Engineer: The target is a HEPN domain-containing protein from a Euryarchaeota archaeon.

Target sequence: MAIRPETKVWWGQAQRDFAIARLTHGERAYDAAVFFCEQASQKALKALILHRTAKMPPRIHNLPELGRLVGVPAKLSRFLAELQPHYIRTRYPDAAGAVTNKIYDGRLSLHFQRGTEKVLDWVRSRLR

Starting minibinder: YSEEARYLIRQVFTSDNSAEYFRKLMSKAKENPEFAKEAIKVLKEEGYSESLVELIYRIEERLQ

Co-folded model of the target and the binder:
């Protein structure tokens, strides 16, 4: 089944972001890993929106809203809500600029990596 | 170098092509120690990610 070129672009970007999330997790760059998990999830959901509507995805960064637009299962909706605040947190340094490393550790990064993998798997099944 | 590093770093965190710009940033840091030093400066100035600073430091050390 053919997928539109624009959908392939968004989906490909999601997969590449997730690959970087795994790479940065392995390098113990956990804040970057979580950032790329959020990016991968966002772009995967946008790929599915584009796939279904043939229109440019909305300019929103709200993961729960994107999930609602494509009808993700409740478990994934809860995961997206959990991931959403880290879009902001990975971008805002505290006063010292070092605090983000203290918040993010390997356990948290792996948690988001596994959830993001499930989001991507769910989207992949819907891009057929 | 400083303008290019700033551009690439901002694109990593703001662009739809985050992974592509991340790979460009890492590739240039691996090829050019002076670029790597500028990228570290910009990351610290912008406050984006301390772990990326540490990652680029490790890349720079390997080039010496």
């Amino acid at each position: 089944m053919a997928i539109r070129p624009e959908t392939k672009v968004w989906w490909g970007q999601a997969q590449r972001d997730f690959a970087i999330a795994r790479l940065t997790h392995g390098e113990r760059a956990y804040d970057a890993a979580v950032f790329f998990c959020e990016q991968a999830s966002q772009k995967a959901l946008k790929a599915l929106i584009l796939h279904r509507t043939a229109k440019m995805p909305p300019r929103i960064h709200n993961l729960p809203e994107l999930g609602r637009l494509v009808g993700v299962p409740a478990k994934l909706s809860r995961f997206l809500a959990e991931l959403q605040p880290h879009y902001i947190r990975t971008r805002y340094p505290d006063a010292a600029g070092a605090v983000t490393n203290k918040i993010y550790d390997g356990r948290l990064s792996l948690h988001f990596q596994r959830g993001t993998e499930k989001v991507l798997d769910w989207v992949r099944s819907r891009l057929r | 170098y400083s303008e290019e590093a700033r551009y690439l770093i901002r694109q990593v965190f703001t662009s739809d092509n985050s992974a592509e710009y991340f790979r460009k940033l890492m590739s240039k840091a691996k090829e050019n120690p002076e670029f790597a030093k500028e990228a570290i400066k910009v990351l610290k100035e912008e406050g984006y990610s301390e772990s990326l600073v540490e990652l680029i430091y490790r890349i720079e050390e390997r080039l010496q």

Analyst: Every structure and outcome here is a computed prediction, and none is measured in a lab.

Engineer: Does Phe13→Tyr + Thr14→Lys + Glu50→Arg + Arg58→Gln leave binding unchanged?

Analyst: Yes, predicted binding stays about level. Lys14 gains a hydrogen bond to target Tyr92, while Tyr13 still rests on target Phe35 but loses its backbone bond to Arg91. Arg50 and Gln58 give up bonds to target Asn101 and Glu27. Gains and losses may cancel.

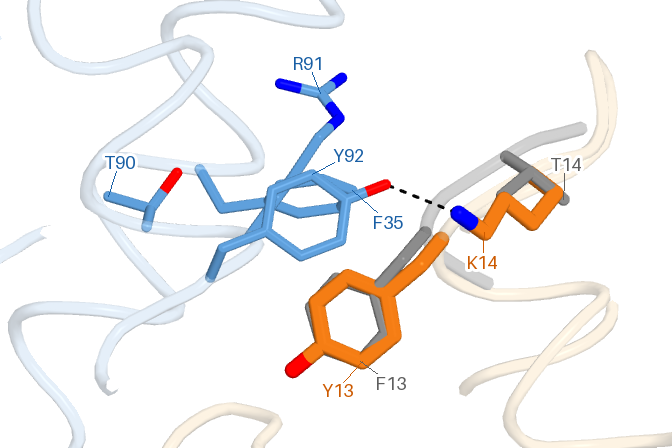
Phe13→Tyr and Thr14→Lys near target Phe35, Arg91 and Tyr92, with old side chains gray, new ones orange and target residues blue. Throughout, dashed lines are the polar contacts of just the one model drawn; the discussion ignores those that don't recur across predictions.

Engineer: True or false: Ser51→Gly would boost affinity.

Analyst: True, predicted affinity rises sharply, making this the running best. Serine touches target Ala29 and hydrogen-bonds to Asp31; glycine bonds to Asp31 through its backbone. Dropping the side chain probably lets helix 4 settle closer. Elsewhere, binder Phe22 gains contact with target Leu23, and binder Phe13 loses its bond to Arg91.

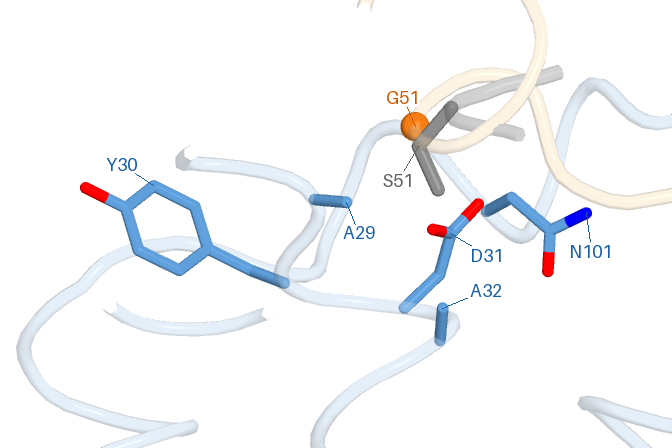
Ser51→Gly near target Ala29, Asp31 and Ala32.

Engineer: Is Ser18→Ala + Arg23→Leu + Glu50→Gln + Arg62→Lys worth pursuing?

Analyst: Not for binding, which is predicted to be about the same. Ala18 trades a hydrogen bond to target Lys43 for added contact with Phe35. Leu23 and Gln50 preserve contacts with target Ile20 and Asp31, and position 62 stays off the interface.

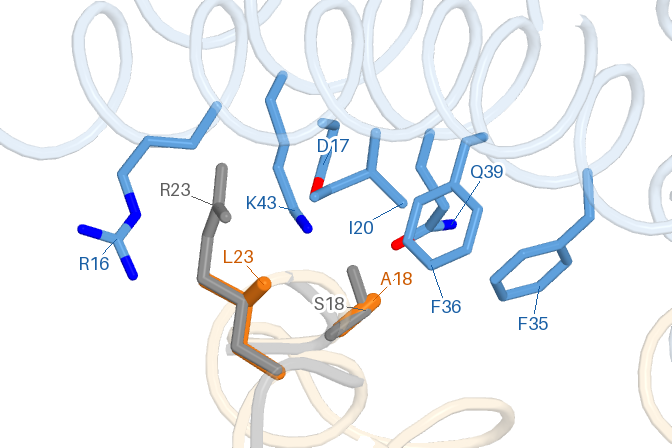
Ser18→Ala and Arg23→Leu near target Ile20, Phe35, Phe36 and Lys43.

Engineer: Is Arg23→Gln + Glu50→Val + Leu55→Ile predicted to strengthen or weaken binding?

Analyst: Predicted to weaken it. Gln23 only grazes target Ile20, where arginine lay against it. Val50 keeps the backbone bond to target Asp31, and Ile55 reaches Ala29 as well as Glu27. Poorer coverage of Ile20 may be the cost.

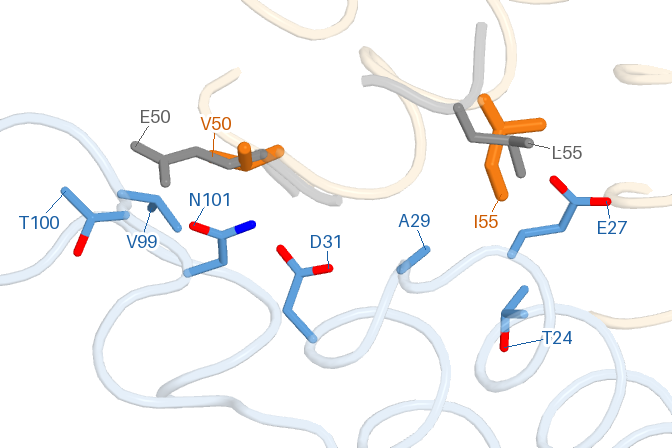
Glu50→Val and Leu55→Ile near target Glu27, Ala29 and Asp31.

Engineer: Does Ser18→Ala + Ala19→Glu + Arg23→Lys + Leu52→Tyr make it bind better?

Analyst: No, predicted binding falls steeply, with no reliable placement of the binder. In the running best, Ala19 bonds through its backbone to target Asp17, and Leu52 sits on target Ala32. Glutamate could crowd and repel Asp17, or tyrosine could be too bulky.

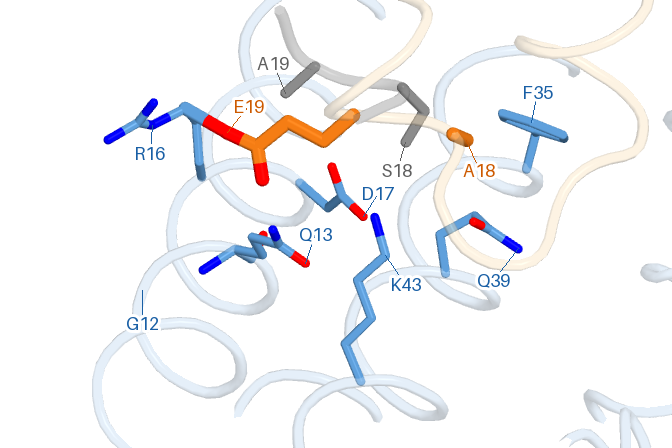
Ala19→Glu and Ser18→Ala near target Arg16, Asp17 and Lys43.

Engineer: Does Lys24→Glu leave binding unchanged?

Analyst: Essentially yes, in the prediction. Neither side chain makes lasting contact with the target, which probably explains why reversing the charge matters so little.

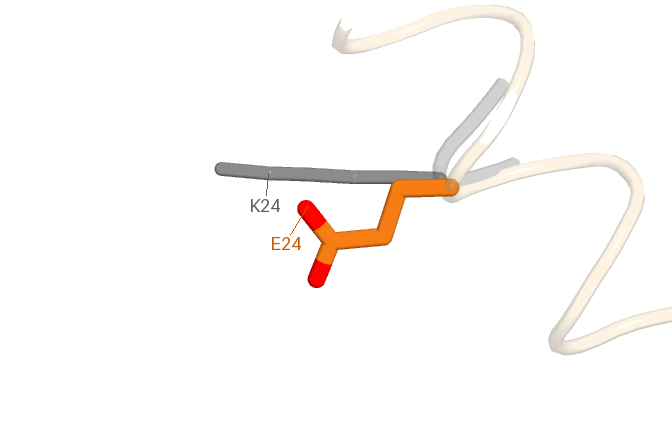
Lys24→Glu, with no target residue close enough to draw.

Engineer: True or false: Asn17→Phe + Ala19→Ser + Glu31→Lys + Gly51→Ser would raise affinity.

Analyst: False; predicted affinity drops a long way. Phe17 replaces a hydrogen bond to target Gln13 with packing, Ser19 adds bonds to target Gln13 and Asp17, and Lys31 touches nothing steadily. With Ser51 back, binder Phe22 loses target Leu23 and binder Glu50 loses Asp31. Undoing the helpful glycine is the likeliest cause.

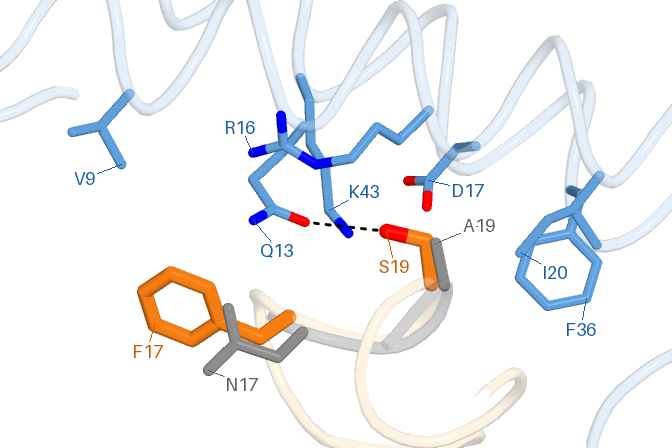
Ala19→Ser and Asn17→Phe near target Gln13, Arg16 and Asp17.

Engineer: Is Tyr48→Phe + Leu55→Gly + Arg58→Lys worth pursuing?

Analyst: No, it is predicted to bind far worse, and its position is uncertain. Tyr48 normally lies against target Pro93, while Leu55 and Arg58 hold target Glu27 by packing and a salt bridge. Glycine removes that packing and may destabilize helix 4.

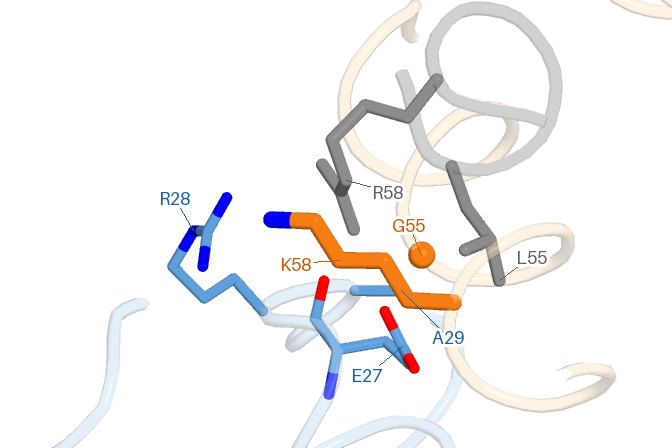
Arg58→Lys and Leu55→Gly laid onto the earlier pose, near target Glu27, Arg28 and Ala29.

Engineer: Should Glu3→Pro + Arg23→Leu + Tyr48→Lys strengthen or weaken binding?

Analyst: It is predicted to strengthen it, and becomes the running best. Lys48 exchanges packing on target Pro93 for a hydrogen bond to the Arg91 backbone, whose carbonyl suits a lysine amine. Leu23 still covers target Ile20, and Pro3 is off the interface. The new bond is a plausible contributor, though untested alone.

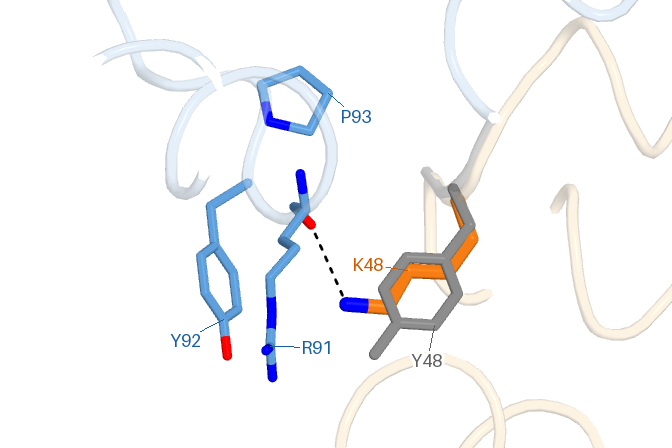
Tyr48→Lys near target Arg91, Tyr92 and Pro93.

Engineer: Does Ser18→Gln + Gly47→Asp + Glu50→Tyr + Leu55→Ala improve binding?

Analyst: No, predicted binding is much poorer, with no dependable pose. Ser18 normally bonds to target Asp17 and Lys43, where glutamine may not fit. Ala55 offers target Glu27 less surface. Replacing Gly47, near target Pro93, or Glu50, bonded to Asp31 and Asn101, could also hurt.

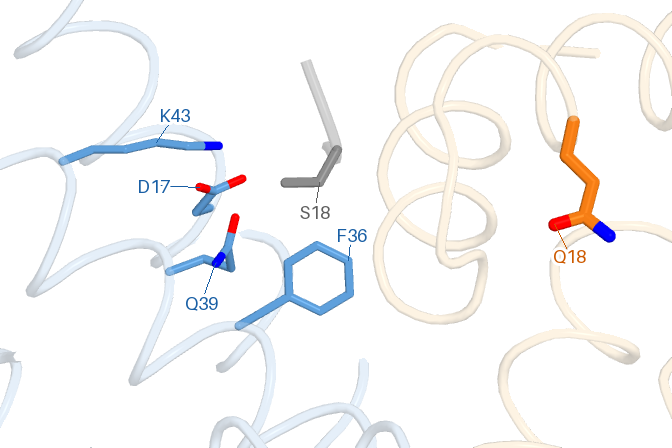
Ser18→Gln laid onto the earlier pose, near target Asp17, Phe36, Gln39 and Lys43.

Engineer: Does Leu23→Glu + Gly47→Ser + Arg58→Leu leave binding unchanged?

Analyst: No, predicted binding drops substantially. Glu23 hardly reaches the hydrophobic target Ile20, and Leu58 loses both the salt bridge and hydrogen bond to target Glu27. Ser47 gains a bond to target Asp94, apparently too little compensation. Gln58 was tolerated earlier, so the salt bridge alone may not explain this.

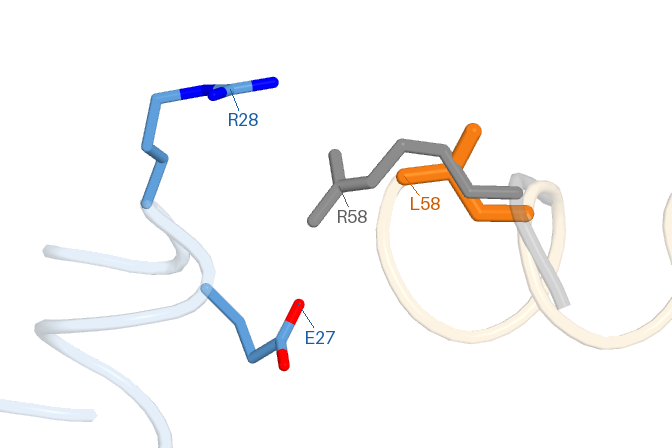
Arg58→Leu near target Glu27 and Arg28.

Engineer: True or false: Ala19→Lys + Glu20→Asp + Lys48→Glu would boost affinity.

Analyst: False; predicted affinity plunges, and no convincing complex emerges. Lys19 puts a long, positive side chain where alanine nestles against target Arg16. Glu48 cannot donate lysine's hydrogen bond to the target Arg91 backbone. Either could matter, whereas binder Glu20 has no steady contact to lose.

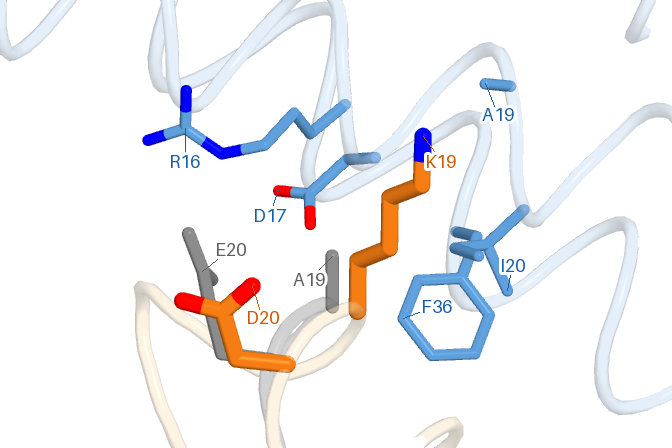
Ala19→Lys and Glu20→Asp laid onto the earlier pose, near target Arg16, Asp17 and Ile20.

Engineer: Is Ala19→Leu + Phe22→Thr + Lys48→Ile worth pursuing?

Analyst: No, it is expected to bind far worse, without a trustworthy pose. Threonine probably cannot cover the patch Phe22 spans: target Ile20, Leu23, Thr24 and Phe36. Leu19 adds bulk beside target Arg16, and Ile48 lacks the amine that bonds to Arg91.

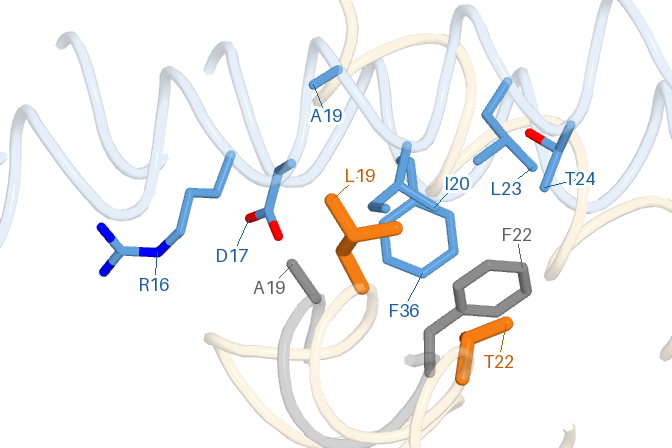
Ala19→Leu and Phe22→Thr laid onto the earlier pose, near target Arg16, Ile20, Leu23 and Phe36.

Engineer: Would Phe13→Tyr + Asp16→Arg + Leu23→Val + Ser49→Thr strengthen or weaken binding?

Analyst: Weaken it, by the prediction. Tyr13 stays on target Phe35, and Arg16 adds contacts with target Trp10 and Gln13. However, the shorter Val23 only brushes target Ile20, and Thr49 touches Asp31 without serine's hydrogen bond. Those losses may outweigh the gains.

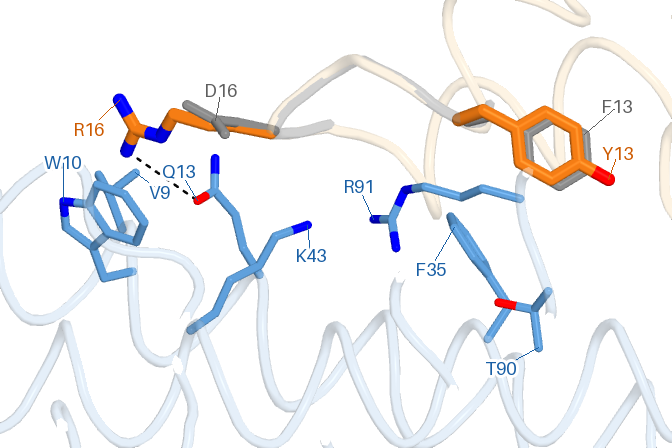
Asp16→Arg and Phe13→Tyr near target Trp10, Gln13, Phe35 and Lys43.

Engineer: Does Thr14→Ala + Ser15→Gly + Ala29→Val + Glu50→Gln make it bind better?

Analyst: Yes, predicted binding improves, giving a new running best. Gly15 makes a backbone bond to target Lys43, which serine scarcely reached. The loop seems to rearrange: binder Asp16 and Asn17 gain bonds to target Gln13, while Asp16 and Ser18 release Lys43. Gln50 keeps its bond to target Asp31 and rests on Asn101 instead of bonding to it. Ala14 and Val29 make no steady contact. Glycine's flexibility may help, but its effect isn't isolated.

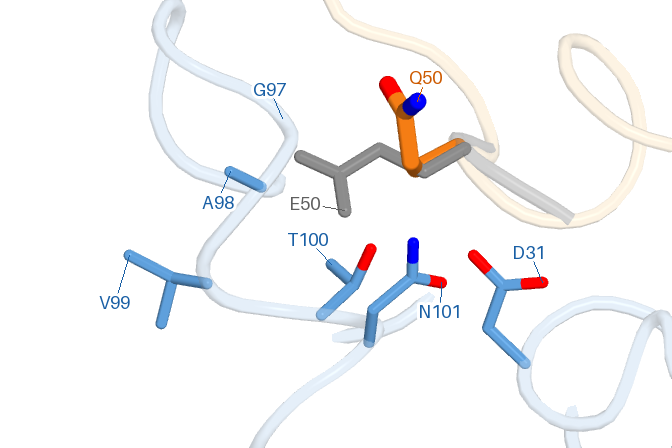
Glu50→Gln near target Asp31 and Asn101.

Engineer: Does Gly15→Ser + Glu20→Asp + Lys48→Trp leave binding unchanged?

Analyst: No, predicted binding declines. Ser15 loses the bond to target Lys43, and the loop's new bonds to Gln13 disappear. Asp20 retains the salt bridge that Glu20 now makes with target Arg16, but not its packing. Trp48 lies on target Arg91 and Pro93 without lysine's hydrogen bond. Any of these could contribute.

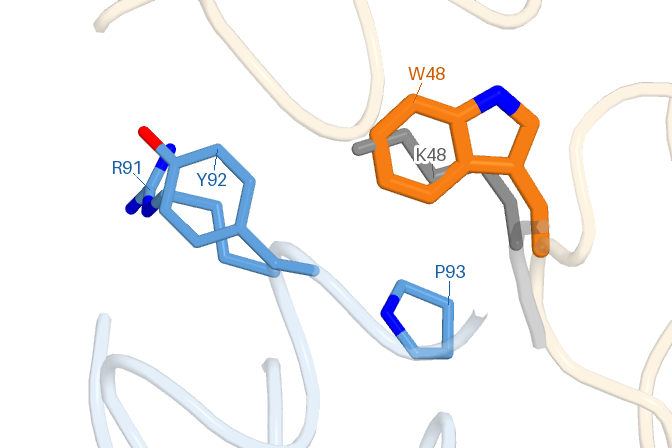
Lys48→Trp near target Arg91, Tyr92 and Pro93.

Engineer: Which design is best overall?

Analyst: The one carrying Glu3→Pro + Thr14→Ala + Ser15→Gly + Arg23→Leu + Ala29→Val + Tyr48→Lys + Glu50→Gln + Ser51→Gly. It is predicted to bind far better than the start, with a confidently modelled interface.

Final sequence: YSPEARYLIRQVFAGDNSAEYFLKLMSKVKENPEFAKEAIKVLKEEGKSQGLVELIYRIEERLQ

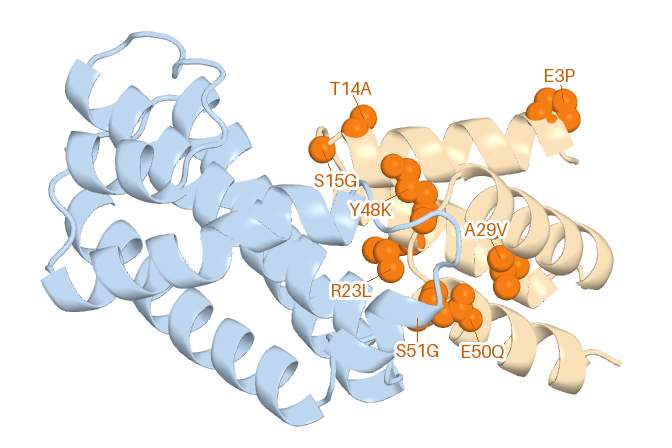
The final complex, target pale blue and binder pale orange, with side chains that differ from the start as orange spheres.

Engineer: What does this target want from a binder?

Analyst: Most clearly, the predictions favor glycine at binder position 51, bonding to target Asp31 alongside Ser49 and Gln50. The other preferences come from combined substitutions or retained contacts and are less certain. They favor a flexible Gly15 by target Lys43, a small Ala19 by Arg16 and Asp17, and a hydrogen-bond donor, Lys48, for the Arg91 backbone. Hydrophobic packing comes from binder Phe13 on target Phe35, Phe22 and Leu23 around target Ile20, and Leu52 on Ala32, while Leu55 and Arg58 hold target Glu27. They disfavor bulk at 19, short or acidic side chains at 23, shrinking 22 or 55, and restoring serine at 51.